Q: The target is immunity protein 8 of a polymorphic toxin system from Roseibium: MTGKLYVVRWEFSYAGNGFQPIFDIREIPPADDLTMLARLTINDTGKFYGDDFGITILCGRDRYNVRQSGKQKASWKFIKCERFDPDEVEAQILALVDRCASDRFEQWMDCLRKHFNWEYEGMKPAPY

The starting binder is a nanobody: EVQLVESGGGLVQAGGSLRLSCVASGIITDDQFLAWYRQPPGNERDWVATIWADLTFYADSVKGRFTVSRDNAKNTLYLQMNSLEPEDTATYYCWDAFRGIWGQGTLVTVSS

Here is the predicted structure of the unmutated complex.
């Protein structure tokens, strides 16, 4: 009865390539340190449409180089890793998405918004 | 609809300074990747700078001269440009990398 969620599009960017989009995480070689944006298109149909959700990947020393008054904020959406391993990061992202699976749209949307940055967060709805 | 609006461009002599602003019509937070790009006349759009949380990232061509910052209370992204060179002449765009939206651009012309 639990619905399934699909990541139908992956997009990655980081400073090492001037934030040019990369669509296959395995094109990014393993590294000790990395800060990377992952932008995911997620839905419950598996078709190539849907809202985008973002999450930041912090690996190695970059977990500790974040300069913010001395602490991480609870509202930040990120995954920490000891070093950047593409397969492990993909698996962590998929596990996080799978935790939000539900057969009710409101439930999986609310869950995704807790764990990811939703592209429309804080926007006003269009007028009718 | 969320919009990004750049301002602060203009004509400046080489060696001068300008500060660009990008005001968002929606809320921005420090958990968003916000960026500046530029498009020199007749060329492709090039990445300039990105900010996320307390981290800033710069293209090699602007390191030490440009500073990106934001004021979340004003929903505004800034680009401080110092020691400007004629090669910095371009239309500058802000980009919300996460929402996939661009501003309309502001022209910076650096005269020799």
């Amino acid at each position: 009865m639990t619905g399934k969620l699909y990541v139908v599009r992956w997009e990655f960017s980081y400073a090492g390539n001037g934030f040019q989009p990369i669509f296959d995480i395995r094109e990014i070689p393993p590294a000790d340190d990395l800060t990377m944006l992952a932008r995911l298109t997620i839905n419950d149909t598996g078709k190539f449409y849907g809202d985008d959700f973002g999450i930041t990947i912090l690996c190695g020393r970059d977990r500790y180089n974040v300069r913010q008054s001395g602490k991480q904020k609870a509202s930040w959406k990120f995954i920490k890793c000891e070093r950047f391993d593409p397969d492990e990061v993909e698996a962590q992202i998929l596990a996080l998405v799978d935790r939000c699976a539900s057969d009710r749209f409101e439930q999986w949307m609310d869950c995704l918004r807790k764990h990811f940055n939703w592209e429309y967060e804080g926007m006003k709805p269009a007028p009718y | 609809e969320v919009q990004l609006v750049e301002s602060g461009g203009g004509l400046v002599q080489a060696g001068g300074s300008l500060r660009l602003s990008c005001v968002a019509s929606g809320i921005i937070t420090d958990d968003q990747f916000l960026a500046w790009y530029r498009q020199p006349p007749g060329n492709e759009r090039d990445w300039v700078a990105t900010i996320w949380a307390d981290l800033t990232f710069y293209a090699d061509s602007v390191k030490g001269r440009f500073t990106v910052s934001r004021d979340n209370a004003k929903n505004t992204l800034y680009l401080q440009m110092n020691s400007l060179e004629p090669e910095d002449t371009a239309t500058y765009y802000c980009w919300d990398a996460f929402r996939g939206i661009w501003g309309q651009g502001t022209l910076v012309t650096v005269s020799s």

A: All structures and binding effects here are computed predictions, not experimental measurements.

Q: With each chain numbered sequentially, what do the binder replacements D54N and F57W do in CDR2?

A: Predicted binding is improved, making this candidate the running best. Asn54 hydrogen-bonds to the target backbone at Asn65 and Arg67 instead of Gln68. The larger Trp57 keeps target Ala15 and Thr35 while trading Phe19 for Gly16. Neither replacement can be credited alone.

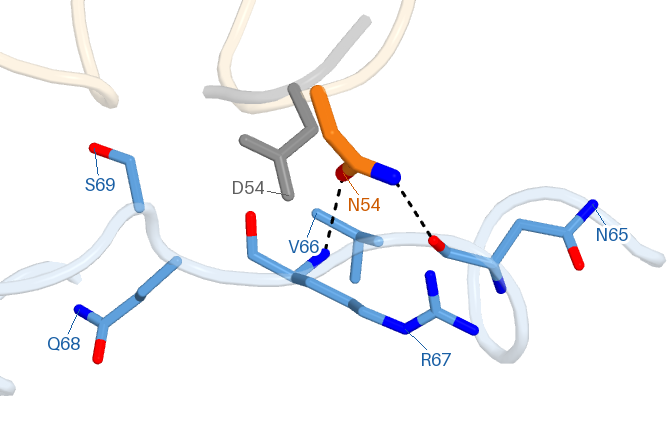
D54N near target Asn65 to Ser69, with the old side chain gray, the new one orange and target residues blue. Each close-up shows one of several predicted models, with close polar atoms joined by dashes; the text follows the consensus of the predictions, so the two can differ.

Q: What about W52Y, also in CDR2?

A: Predicted affinity decreases. Tyrosine preserves the hydrogen bond to target Thr56 and picks up Thr35, but loses Leu58, Trp76 and Phe78. Tryptophan's broader ring probably covers this hydrophobic patch better.

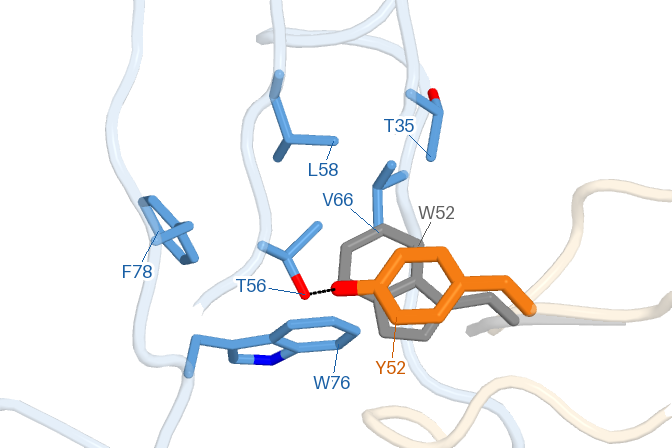
W52Y among target Thr56, Leu58, Trp76 and Phe78.

Q: And D31E with F33V in CDR1?

A: The predicted loss is large. Asp31 normally hydrogen-bonds to target Asn117, while Phe33 rests against target Phe19, Leu37 and their neighbors. This candidate cannot be placed reliably, so its contacts are unknown.

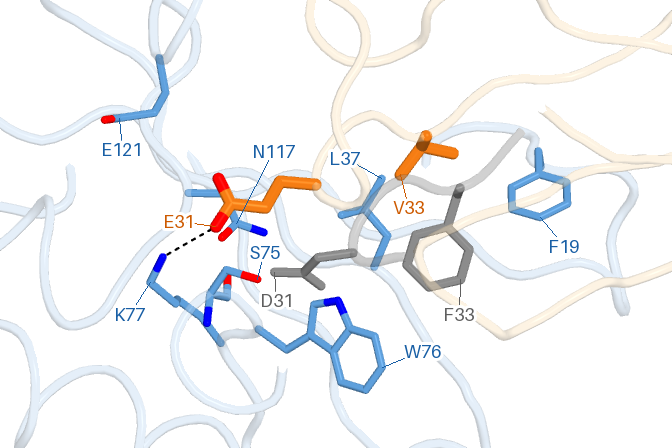
F33V and D31E with target Phe19, Leu37, Trp76 and Asn117.

Q: How does D31N fare alone?

A: It is expected to reduce affinity. Like aspartate, asparagine touches target Trp76 and hydrogen-bonds to Asn117, so these contacts leave the loss unexplained. The missing negative charge may matter.

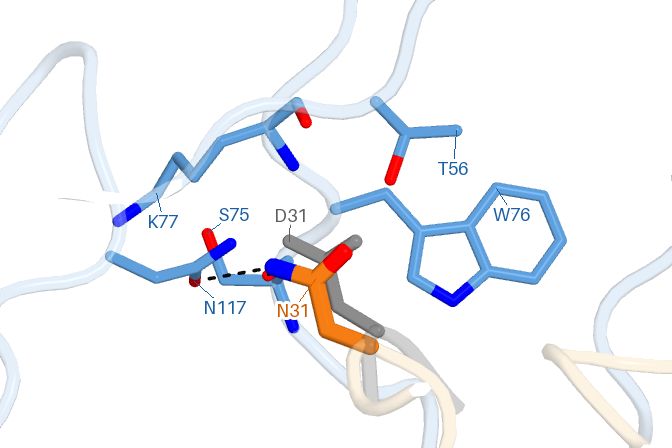
D31N beside target Trp76, Lys77 and Asn117.

Q: What about the same replacement next door, D30N?

A: Predicted binding is reduced. Asp30 only grazes target Ser69 and Gln72, and Asn30 grazes just Gln72. Such marginal contacts offer no clear reason.

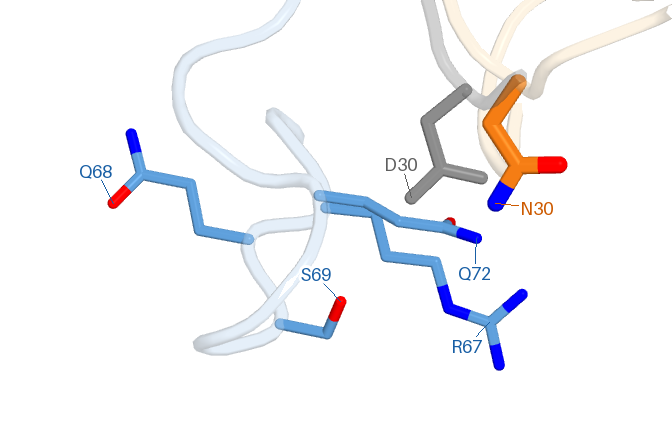
D30N near target Ser69 and Gln72.

Q: What does G100K do in CDR3?

A: Predicted affinity increases, and Lys100 joins the running best. Where glycine scarcely reaches target Arg39, lysine lies against it and forms a salt bridge with target Glu11. These additions apparently outweigh repulsion from the arginine's positive charge.

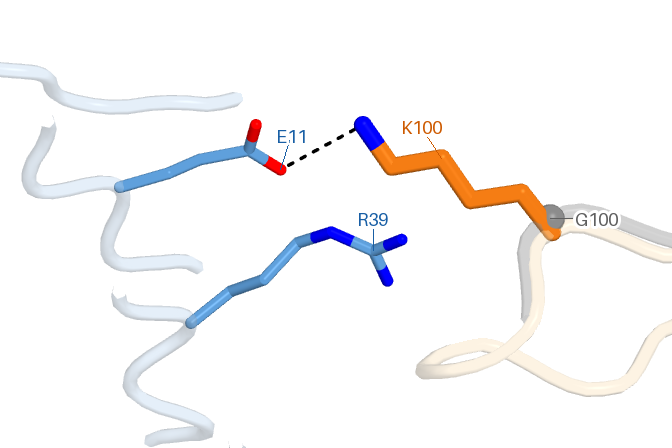
G100K with target Glu11 and Arg39.

Q: Building on that, what about D31R with W57Y?

A: Predicted binding is greatly reduced. Arg31 still touches target Trp76, but lacks aspartate's hydrogen bonds to Asn117 and the Lys77 backbone. Tyr57 retains tryptophan's partners and adds a hydrogen bond to target Thr35. The charge reversal seems the likelier cause, though it is not isolated.

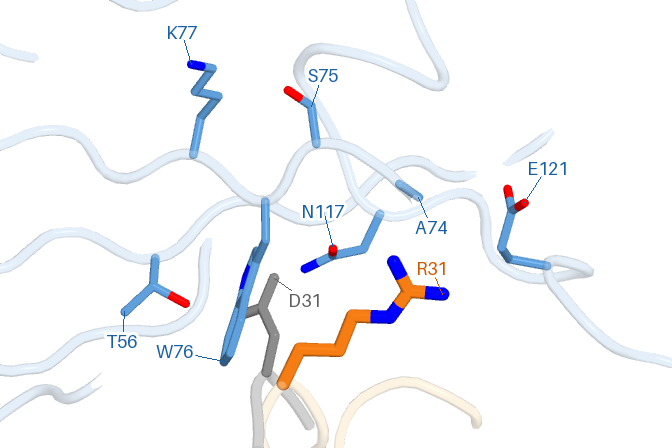
D31R near target Trp76, Lys77 and Asn117.

Q: And R99Y in CDR3?

A: Predicted affinity decreases sharply. Tyrosine stays against target Met123 but gives up arginine's hydrogen bonds to the backbone of Glu119 and Glu121. Binder Asp31 also loses its hydrogen bonds, suggesting that the ring disturbs more than its own site.

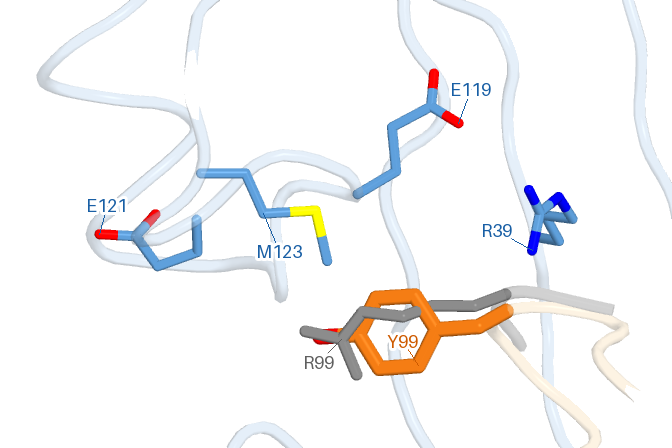
R99Y beside target Glu119, Glu121 and Met123.

Q: What happens with F33L?

A: There is a large predicted loss. Phe33 spans target Ala15, Phe19, Thr35, Leu37 and Thr56, whereas the leucine candidate has no dependable modelled position. Hydrophobicity without a broad ring appears insufficient here.

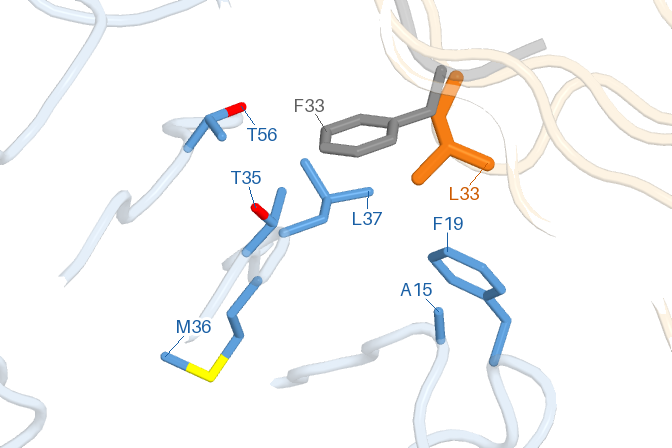
F33L among target Phe19, Thr35, Leu37 and Thr56.

Q: How about L55V in CDR2?

A: This replacement is expected to reduce affinity. Leucine reaches target Asp62, Asn65 and Val66, while valine keeps only Asn65. Shorter and branched nearer the backbone, it probably fits this helical surface less well.

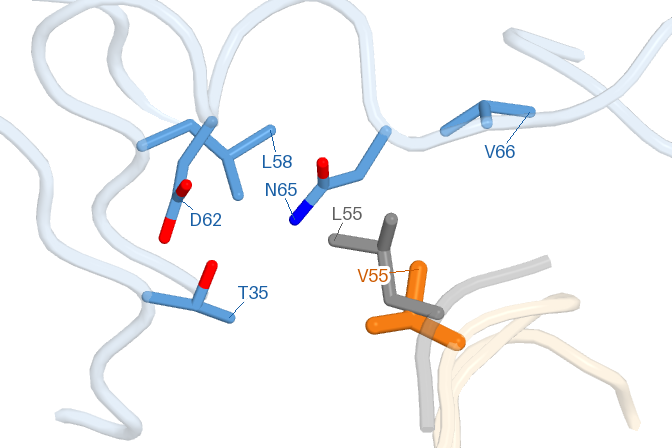
L55V beside target Asp62, Asn65 and Val66.

Q: What comes of F98L and R99K together in CDR3?

A: Predicted binding is essentially unchanged, so the running best stands. Leu98 loses target Leu37, Asp52 and Trp118 but holds Arg39, Phe53, Gly54, Asn117 and Glu119. Lys99 keeps the positive charge and the bond to target Glu119's backbone, losing Glu121 and Met123. What remains seems sufficient.

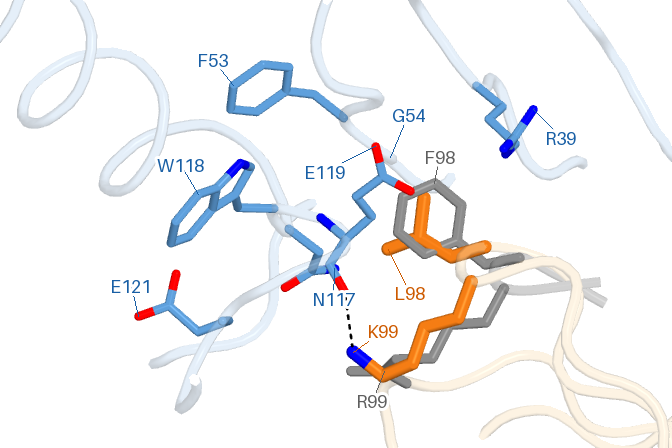
F98L and R99K with target Arg39, Phe53, Trp118 and Glu119.

Q: And T50I and L55I in CDR2, combined with R99P?

A: The result is a predicted loss. Ile50 lacks threonine's hydroxyl and its bond to target Ala15's backbone. Ile55 merely brushes target Thr35 and Asn65, and Pro99 cannot donate arginine's hydrogen bonds. Any of these could contribute.

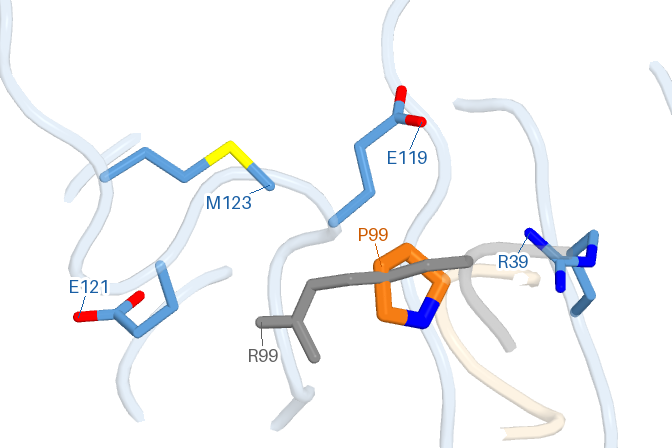
R99P near target Glu119, Glu121 and Met123.

Q: What about a candidate with D30N, D31H and L55M?

A: Predicted affinity falls steeply. Asn30 leaves target Trp76, His31 loses the hydrogen bonds to target Lys77 and Asn117, and Met55 retains only Asn65 of leucine's target partners. Their separate effects cannot be distinguished.

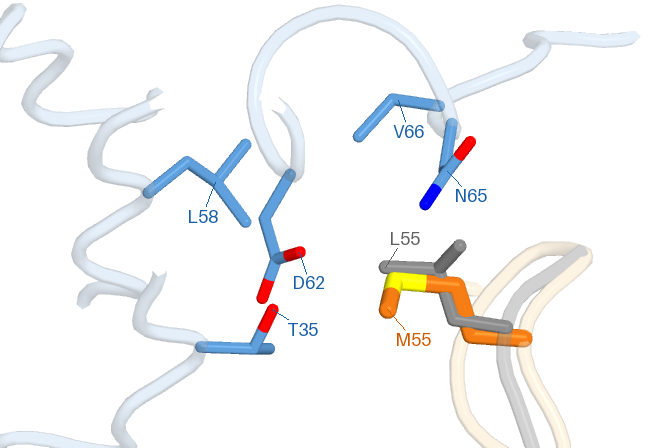
L55M beside target Asp62, Asn65 and Val66.

Q: Suppose N54D and W57F restore the starting residues, alongside F98L?

A: Predicted binding stays about level, and nothing is carried forward. Asp54 hydrogen-bonds to target Ser69, Phe57 trades target Gly16 for Phe19, and Leu98 again covers less surface. The earlier benefit of Asn54 and Trp57 may therefore depend on context.

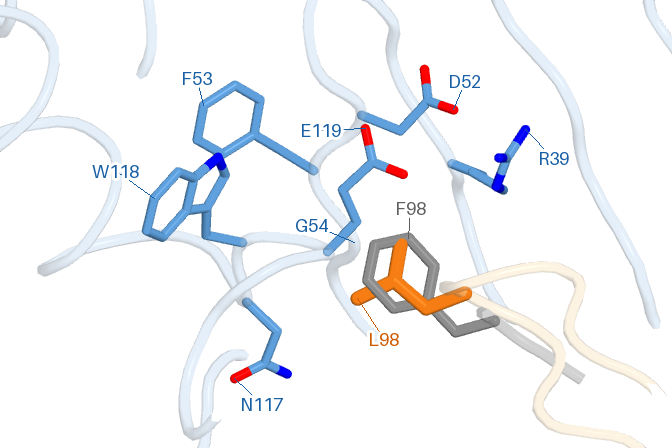
F98L among target Arg39, Asp52, Phe53 and Trp118.

Q: How do D31T, N54L and F98I fare?

A: They are expected to reduce affinity greatly. Thr31 loses target Trp76 and the hydrogen bond to Lys77, though its backbone bonds to Asn117. Leu54, like asparagine, hardly meets the target, and Ile98 loses target Asp52, Phe53 and Trp118. Binder positions 31 and 98 are both plausible causes.

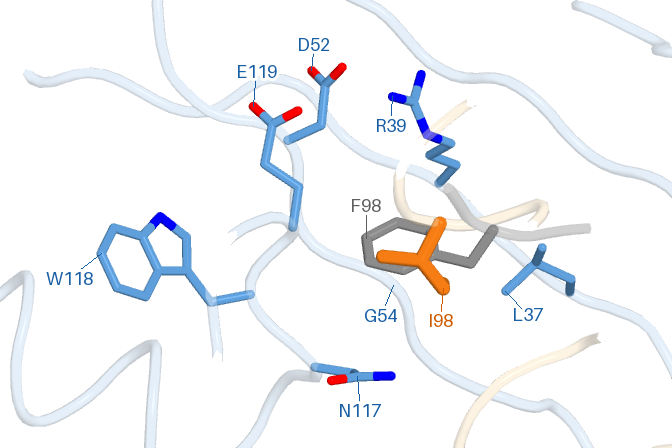
F98I with target Leu37, Arg39, Gly54 and Trp118.

Q: What does D30F do?

A: Predicted affinity is about the same, and Asp30 stays. Aspartate touches target Trp76 in the running best, while phenylalanine finds no lasting partner. New contacts from binder Ile27 and Ile28 may offset hydrogen bonds lost by binder Asp31 and Arg99.

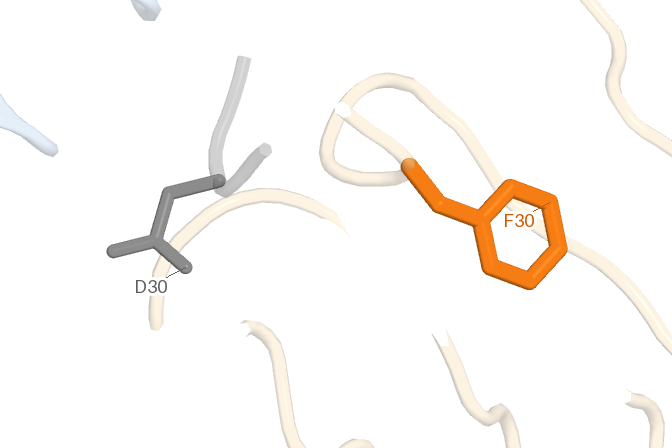
D30F with the old binder laid onto the new pose and no target residue close enough to draw.

Q: And F33S?

A: Predicted binding is strongly reduced. No trustworthy arrangement emerges, but small, polar serine presumably cannot replace a ring against target Phe19 and Leu37.

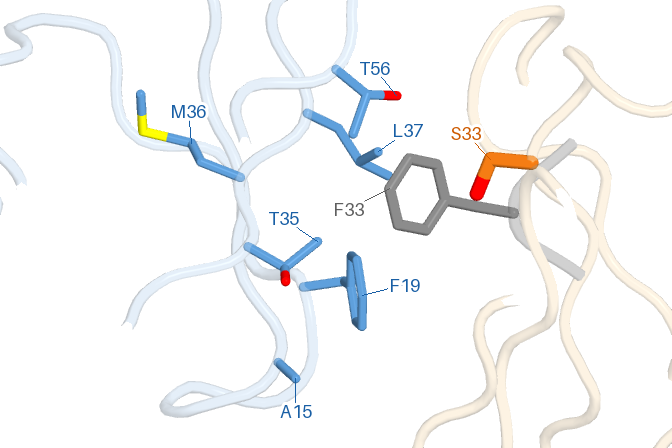
F33S among target Phe19, Thr35, Leu37 and Thr56.

Q: What about F33W with A97M and R99K in CDR3?

A: They bring a predicted gain and enter the running best. Trp33 trades target Ala15 for Met36 and adds a hydrogen bond to Thr56, which phenylalanine's ring cannot supply. Met97 keeps alanine's contact with target Phe19 and extends to Leu37, while Lys99 only skims target Glu119. Fuller coverage of the hydrophobic patch is a plausible reason, although no replacement is isolated.

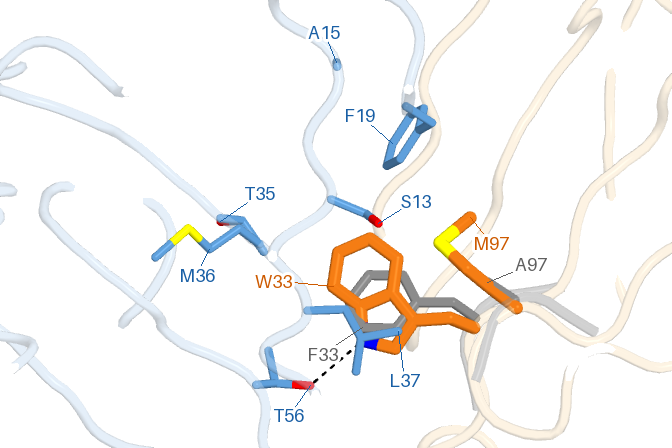
F33W and A97M with target Phe19, Met36, Leu37 and Thr56.

Q: Which candidate is best overall?

A: That last one, whose predicted binding is greatly improved over the start. It carries F33W, D54N, F57W, A97M, R99K and G100K: EVQLVESGGGLVQAGGSLRLSCVASGIITDDQWLAWYRQPPGNERDWVATIWANLTWYADSVKGRFTVSRDNAKNTLYLQMNSLEPEDTATYYCWDMFKKIWGQGTLVTVSS

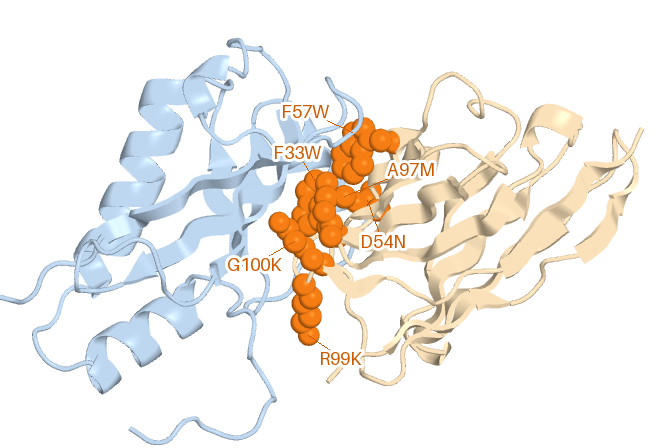
The whole final complex, with the target pale blue, the binder pale orange and side chains that differ from the start as orange spheres.

Q: So what does this target want from a binder?

A: The predictions favor broad aromatic side chains at binder positions 33 and 52, covering target Phe19, Leu37, Thr56 and Leu58, with Met97 alongside in the best combination. They favor Asp31 for hydrogen bonds to target Lys77 and Asn117, Leu55 against the target helix around Val66, and Lys100 opposite target Glu11. Binder position 98 suits a hydrophobic side chain against target Phe53 and Gly54, either phenylalanine or, in the combinations seen, leucine. Position 99 suits flexible, positive arginine or lysine, while preferences at 30, 54 and 57 are less clear.

In the binder, they argue against shrinking residue 33 or 52, replacing Asp31, shortening Leu55 and putting tyrosine at 99.